Substitutions in a nanobody against ribosomal protein L7Ae

The binder covers a mostly helical surface of 50S ribosomal protein L7Ae from Acidaminococcus, where aromatic and aliphatic side chains lie among charged and polar ones. A helix near the N-terminus supplies much of this surface, and helical stretches later in the chain complete it. Nothing here is measured: structures and outcomes alike are computed predictions.

Target sequence: MKTDEQLYFALGLAQKAGKTASGDMAVSEALKKGMGCYAVLAEDAAPRTVEKVVALCKETHVPFTKRLTAARLGQALGKAPRAAVVLLDKNFMKMMI

Starting nanobody (VHH): QVQLVETGGGLVQPGGSLRLSCAASGFNLRLLEMGWARQVPGKGLEWVSYIGDNGNAGYQDSVKGRFTISRDNAKSTVYLQMNSLKPEDTAVYYCATLGIYRSTKKHVFSWGQGTQVTVSS

Folding the sequences together gives this model.
């Protein structure tokens, strides 16, 4: 398993490449369309958000992990706090696992 | 504020070698992760390699065994030795860093201006 710094770095690169989806609607849409390959859920995400995203990940066979706070996830993307981030490219997923 | 300067790109024939360098500078900055990504014409940006401050390195599958990343912490510099170059390695190569400001402990992600690598007969 990669360190939190490595995960943060990989998220920054993926965002620069335009290969992330974050925010409630964008995450759900990416997973439902089969575009997501890996999901990172914030450690402090609200339970209902976690239940929704985990269910979508299981339905679509997308692996996921819970790591970093919502504030840290947002910061890695240059955005406001994010409860979840979905990676859209296996190249960046492989950097993280 | 962090400044990154990439050098070492150029034109090389297939099978050739290049060494990229990226020097980082910033006030009161410790570099945690350093690495390389590349913008491939028509395909977008992909990561290439990273190296942590403890020397642990990773490579994307298409470059394993051909590329070697290293860093010199005294010079705040990361290197990418690229051997057995192929036309598909043609790209703009960007240096990227994750640093931490020593005074505030805040993380900073930084991205270079890029250096062109062209592998062509």

Numbering is sequential along each chain and follows no antibody scheme. In the starting model, binder E33, Y50, A96, L98 and F109 gather around target F9. From the binder framework, L45 and W111 meet target K16, W47 lies against target N91, F92 and M95, and D61 forms a salt bridge with target K94. Each candidate is built on the current lead, initially this design.

With F109->H in CDR3, binding is expected to fall far below that of the current lead. Binder F109 rests against target F9, G12 and L13, whereas the histidine variant cannot be placed on the target with confidence. A smaller, more polar ring may serve that hydrophobic patch poorly in this design. The lead stays.

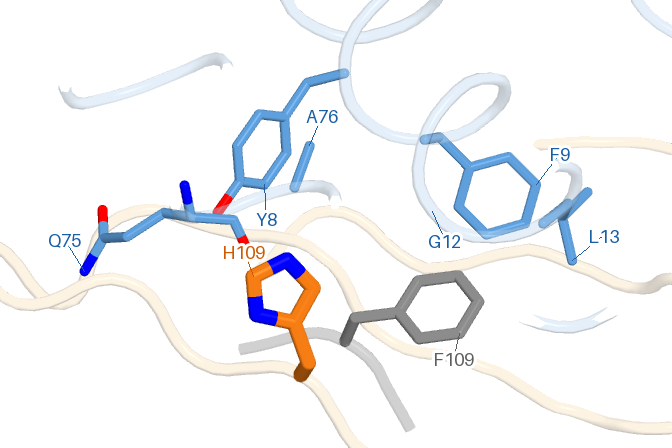
F109->H near target Y8, F9, G12 and L13, with the old side chain gray, the new one orange and target residues blue. Each close-up shows one of several predicted models, with close polar atoms joined by dashes; a bond that most other predictions lack is treated as absent in the text.

Carrying L98->G in CDR3, the binder forms a weaker predicted interaction than the current lead. The leucine lies against target E5, Y8 and F9, while glycine only grazes F9. Binder H107 moves its hydrogen bond from target R72 to Y8, and binder W47 and I100 gain contacts, but these apparently cannot make up for the missing side chain. Leucine is retained.

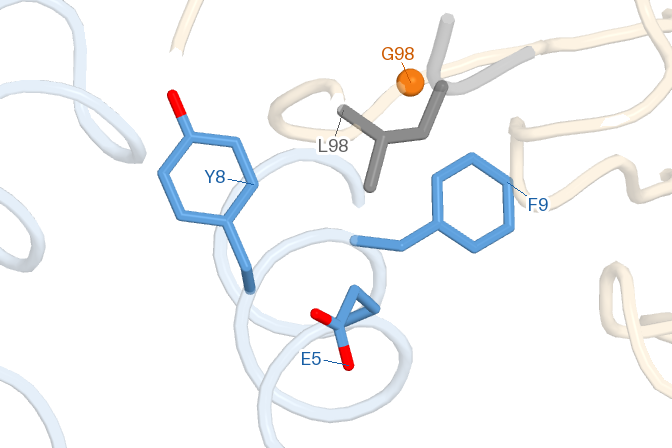
L98->G beside target E5, Y8 and F9.

The binder with E33->A in CDR1 and G58->S in CDR2 is predicted to bind more avidly than the current lead. Binder E33 touches target E5, Q6 and F9, and alanine keeps only F9. Serine adds a hydrogen bond to target Q6 where glycine has no steady contact. Binder Y50, D61 and L98 lose their links to target K2, K94 and E5, respectively. Removing a negative charge beside target E5 could help, as could the new hydrogen bond, but their shares cannot be separated. Both substitutions enter the lead.

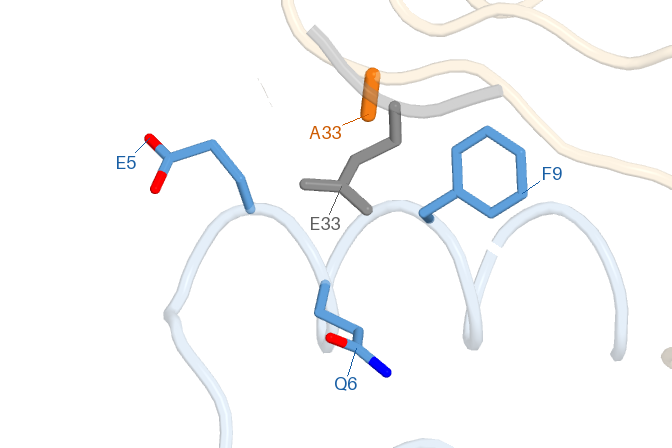
E33->A beside target E5, Q6 and F9.

Within CDR3, F109->L leaves predicted affinity about where the current lead has it. Leucine still meets target F9 and G12, though it no longer reaches L13. An aliphatic side chain seems able to do most of the ring's work here. It is not carried forward.

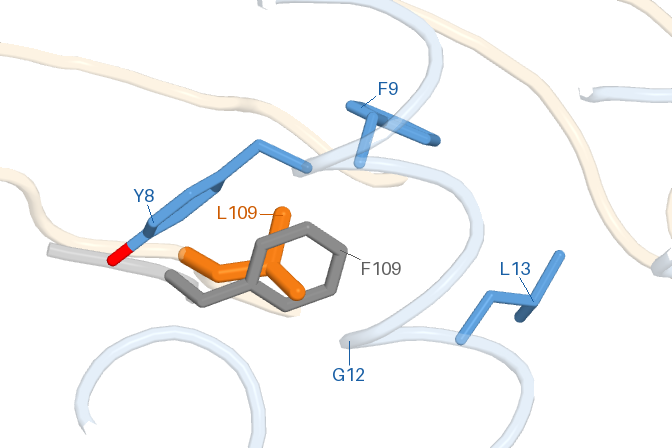
F109->L with target Y8, F9, G12 and L13.

The binder is altered by A33->I in CDR1 and F109->H in CDR3, and its modelled grip loosens relative to the current lead. Isoleucine reaches past target F9 to E5 and Q6. Histidine leaves target F9, G12 and L13 to lie against Y8 and A76, hydrogen bonding to Y8. Although binder Y50 and L98 gain contacts, binder S58 loses its bond to target Q6, and binder W47 and A96 part from target F92 and F9. Isoleucine may crowd its neighbours, but neither substitution can be blamed alone. The pair is dropped.

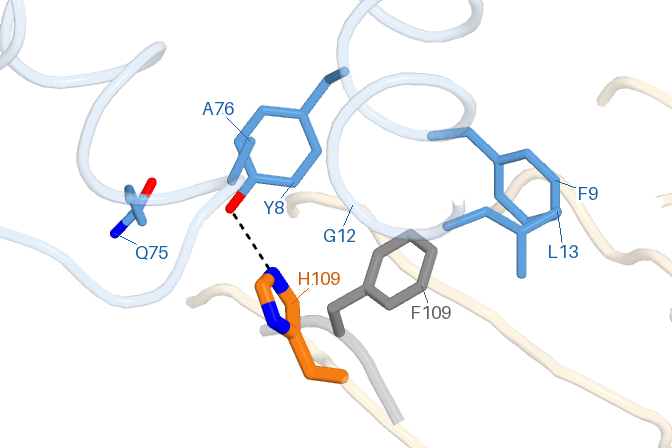
F109->H, one of the paired substitutions, with target Y8, F9, L13 and A76.

Note: Y50->N in CDR2 is expected to weaken the complex greatly compared with the current lead. Tyrosine covers target Q6, F9 and M95 and hydrogen bonds to the Q6 backbone, while asparagine touches only F9. Binder S58 switches from target Q6 to K2, and binder D61 regains target K94. The short amide probably leaves too much surface uncovered. Tyrosine stays.

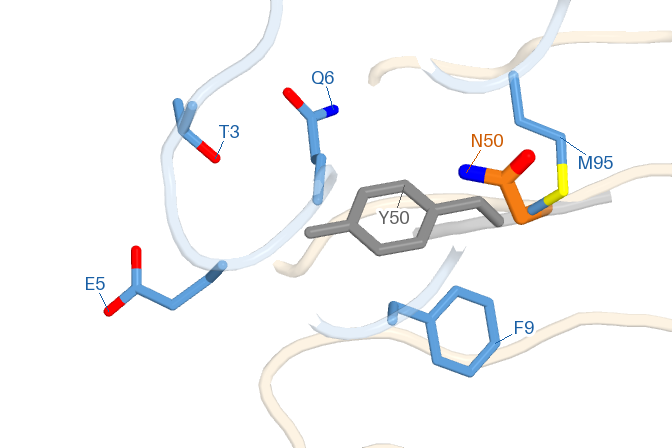
Y50->N with target Q6, F9 and M95.

With A96->W in CDR3, binding is expected to drop sharply from that of the current lead. Alanine sits directly against target F9, and the tryptophan variant yields no reliable arrangement of the complex. A likely reading is that an indole cannot fit in a space suited to a methyl group. The candidate is set aside.

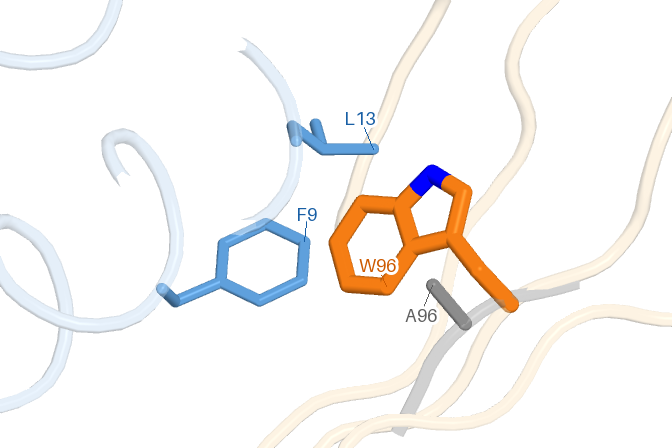
A96->W beside target F9 and L13.

Carrying L29->F in CDR1, the binder forms a stronger predicted interaction than the current lead. Neither side chain touches the target steadily, yet the interface shifts. Binder D61 recovers its salt bridge with target K94, binder L98 reaches target G12, and binder I100 meets target Y8. Meanwhile, binder A96 and F109 leave target F9, and F109 also leaves target G12. The larger residue may reposition the loops from within, though the contacts do not establish a cause. This candidate becomes the lead.

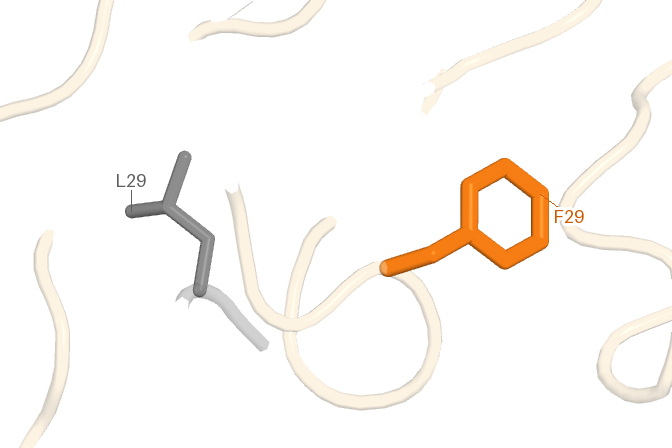
L29->F, with the old binder laid onto the new pose and no target residue close enough to draw.

The binder with Y50->N, now alongside F29, is predicted to bind far less avidly than the current lead. Tyrosine still spans target Q6, F9 and M95, and with asparagine the binder's placement becomes uncertain. Since Y50 makes no hydrogen bond to the target in this lead, the loss points to the packing of its ring. The lead is unchanged.

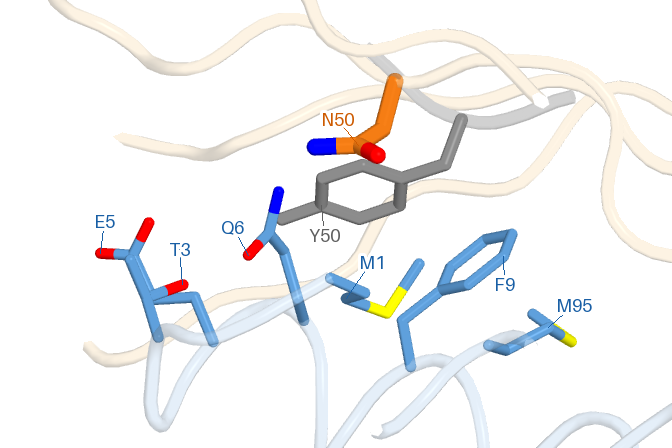
Y50->N with target E5, Q6, F9 and M95.

Within the F29 binder, F109->H increases predicted affinity over the current lead. Here the phenylalanine touches only target K16, while histidine hydrogen bonds to target Y8 and nestles against Y8 and A76. Binder L98 and H107 both give up target Y8, with the leucine reaching target L13 and H107 bonding to target Q75. The same substitution fares very badly in the starting design. Plausibly, F109 has now left its hydrophobic patch, so replacing it costs little and adds a polar contact. H109 joins the lead.

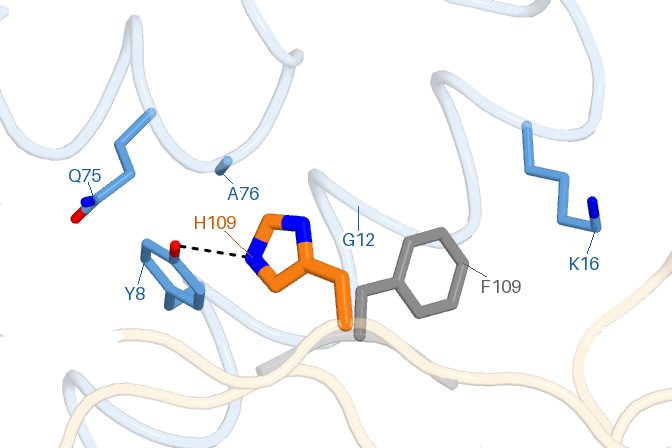
F109->H with target Y8, K16, Q75 and A76.

The binder is altered by K105->Q in CDR3, and its modelled grip stays about that of the current lead. Lysine has no steady partner, whereas glutamine lies against target R72 and hydrogen bonds to it. A neutral amide suits an arginine neighbour, but this bond may merely replace one to water. The substitution is not kept.

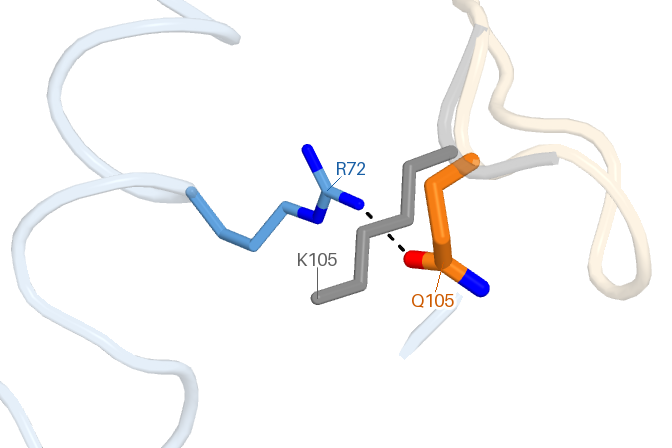
K105->Q beside target R72.

Note: M34->L in CDR1 is expected to leave the complex about as strong as with the current lead. Both hydrophobic side chains only brush target F9, so the interface probably notices little difference. Methionine remains.

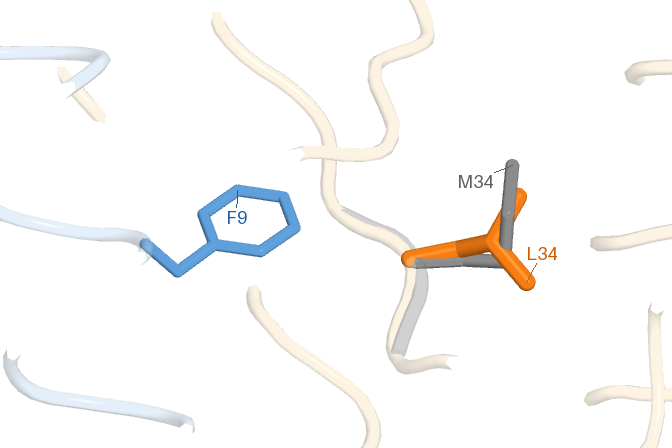
M34->L near target F9.

With G35->D in CDR1, binding is expected to decrease steeply relative to the current lead. Glycine lies just within reach of target F9, and the aspartate variant has no trustworthy placement. Added bulk, and a charge forced against a nonpolar ring, could each be responsible. Glycine is kept.

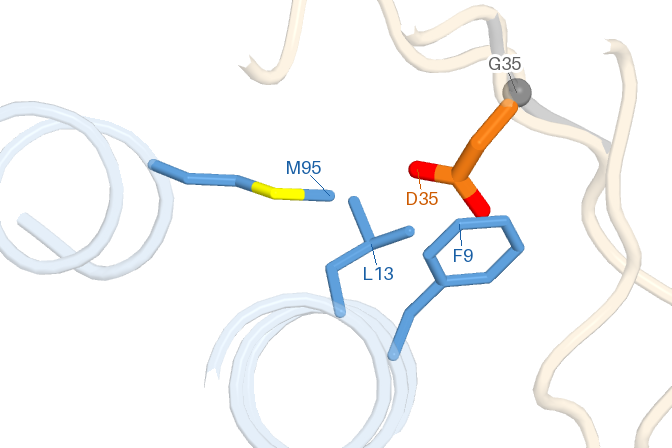
G35->D, with the variant laid onto the earlier design's pose, near target F9, L13 and M95.

Carrying G35->S in CDR1 and L98->V in CDR3, the binder forms a far weaker predicted interaction than the current lead. Serine presses on target F9, which glycine only skims, and valine keeps F9 but trades target G12 and L13 for Y8. Binder H109 loses its hold on target Y8 and A76, and binder D53 comes close to the like charge of target E5. The interface seems displaced, though this pair alone cannot show which substitution does it. Neither is adopted.

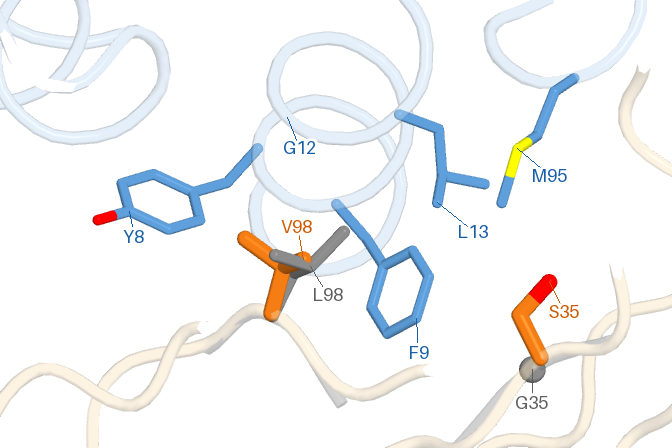
G35->S and L98->V with target Y8, F9, G12 and L13.

The binder with N56->I in CDR2 is predicted to bind about as avidly as the current lead. Neither residue makes a lasting contact with the target, so the extra hydrophobic surface presumably has nothing to cover. Asparagine stays.

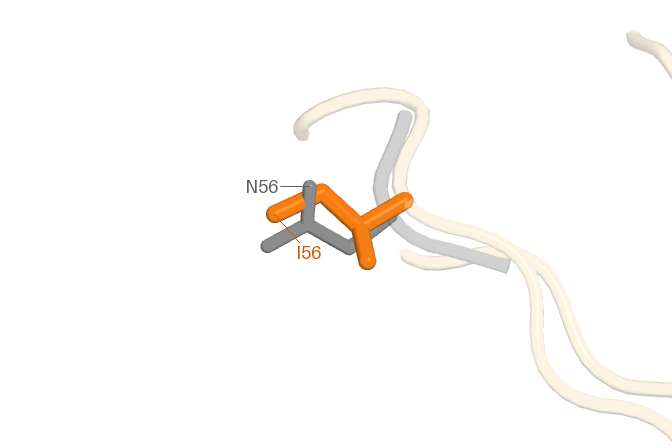
N56->I, with no target residue near enough to be shown.

Together, Y50->T in CDR2 and I100->Y in CDR3 lower predicted affinity far below that of the current lead. In the lead, binder Y50 covers target Q6, F9 and M95, and binder I100 leans on target Y8 and R72. The variant gives no dependable model of the complex. Loss of the ring at position 50 would fit the asparagine results, but the effect of Y100 is unknown. Both are discarded.

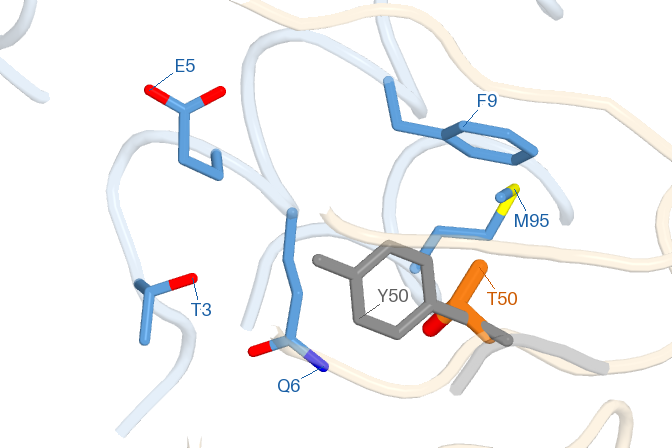
Y50->T with target Q6, F9 and M95.

The binder is altered by L98->F in CDR3, and its modelled grip remains much like that of the current lead. Phenylalanine keeps the leucine's contacts with target F9, G12 and L13 and extends to K16, while binder K105 gains a backbone hydrogen bond with target R72. Leucine may already cover the useful part of this patch, and it stays in the lead.

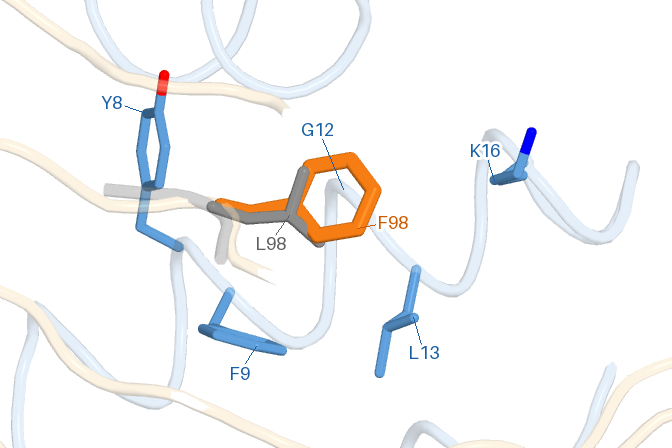
L98->F with target F9, G12, L13 and K16.

Note: L98->V alone is expected to leave the complex about as strong as with the current lead. Valine again touches target Y8 and F9 in place of F9, G12 and L13, which apparently suffices. The earlier paired loss therefore points to G35->S, by itself or in combination with valine. The lead is unchanged.

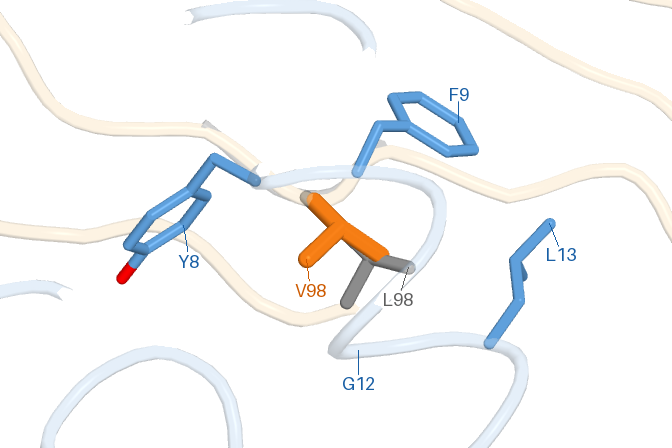
L98->V with target Y8, F9, G12 and L13.

The best design overall carries L29->F, E33->A, G58->S and F109->H. It is predicted to bind far better than the start, and its interface is modelled with confidence.

Final sequence: QVQLVETGGGLVQPGGSLRLSCAASGFNFRLLAMGWARQVPGKGLEWVSYIGDNGNASYQDSVKGRFTISRDNAKSTVYLQMNSLKPEDTAVYYCATLGIYRSTKKHVHSWGQGTQVTVSS

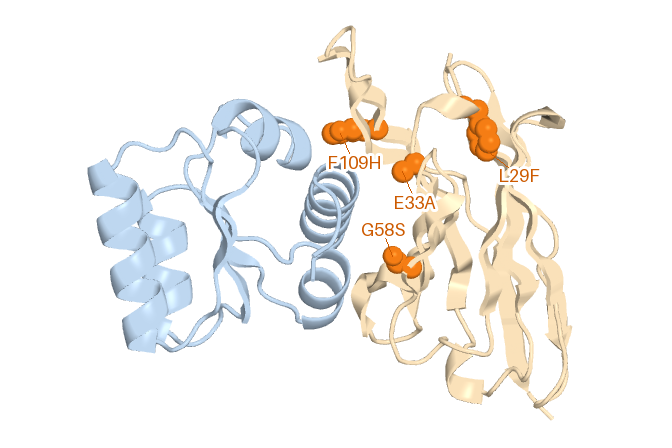
The whole final complex, with the target pale blue, the binder pale orange and side chains that differ from the start as orange spheres.

The predictions favor a close nonpolar fit around target F9, L13 and M95. On the binder, that means tyrosine at 50 and a hydrophobic side chain at 98, where leucine, valine and phenylalanine fare alike. Small residues suit binder positions 35 and 96, and A33 is favored together with S58, which bonds to target Q6. Framework L45, W47 and W111 extend the packing, while binder D61 and R102 pair with target K94 and E5, although none of these is tested by substitution.

Binder F29 is favored despite having no steady target contact. In its presence the predictions prefer histidine at 109, which joins binder I100 against target Y8, whereas a hydrophobic residue does better while that position faces target F9. They argue against shrinking binder Y50 to a short polar residue, stripping the side chain from 98, putting a bulky ring at 96, or replacing G35 with aspartate or, probably, serine.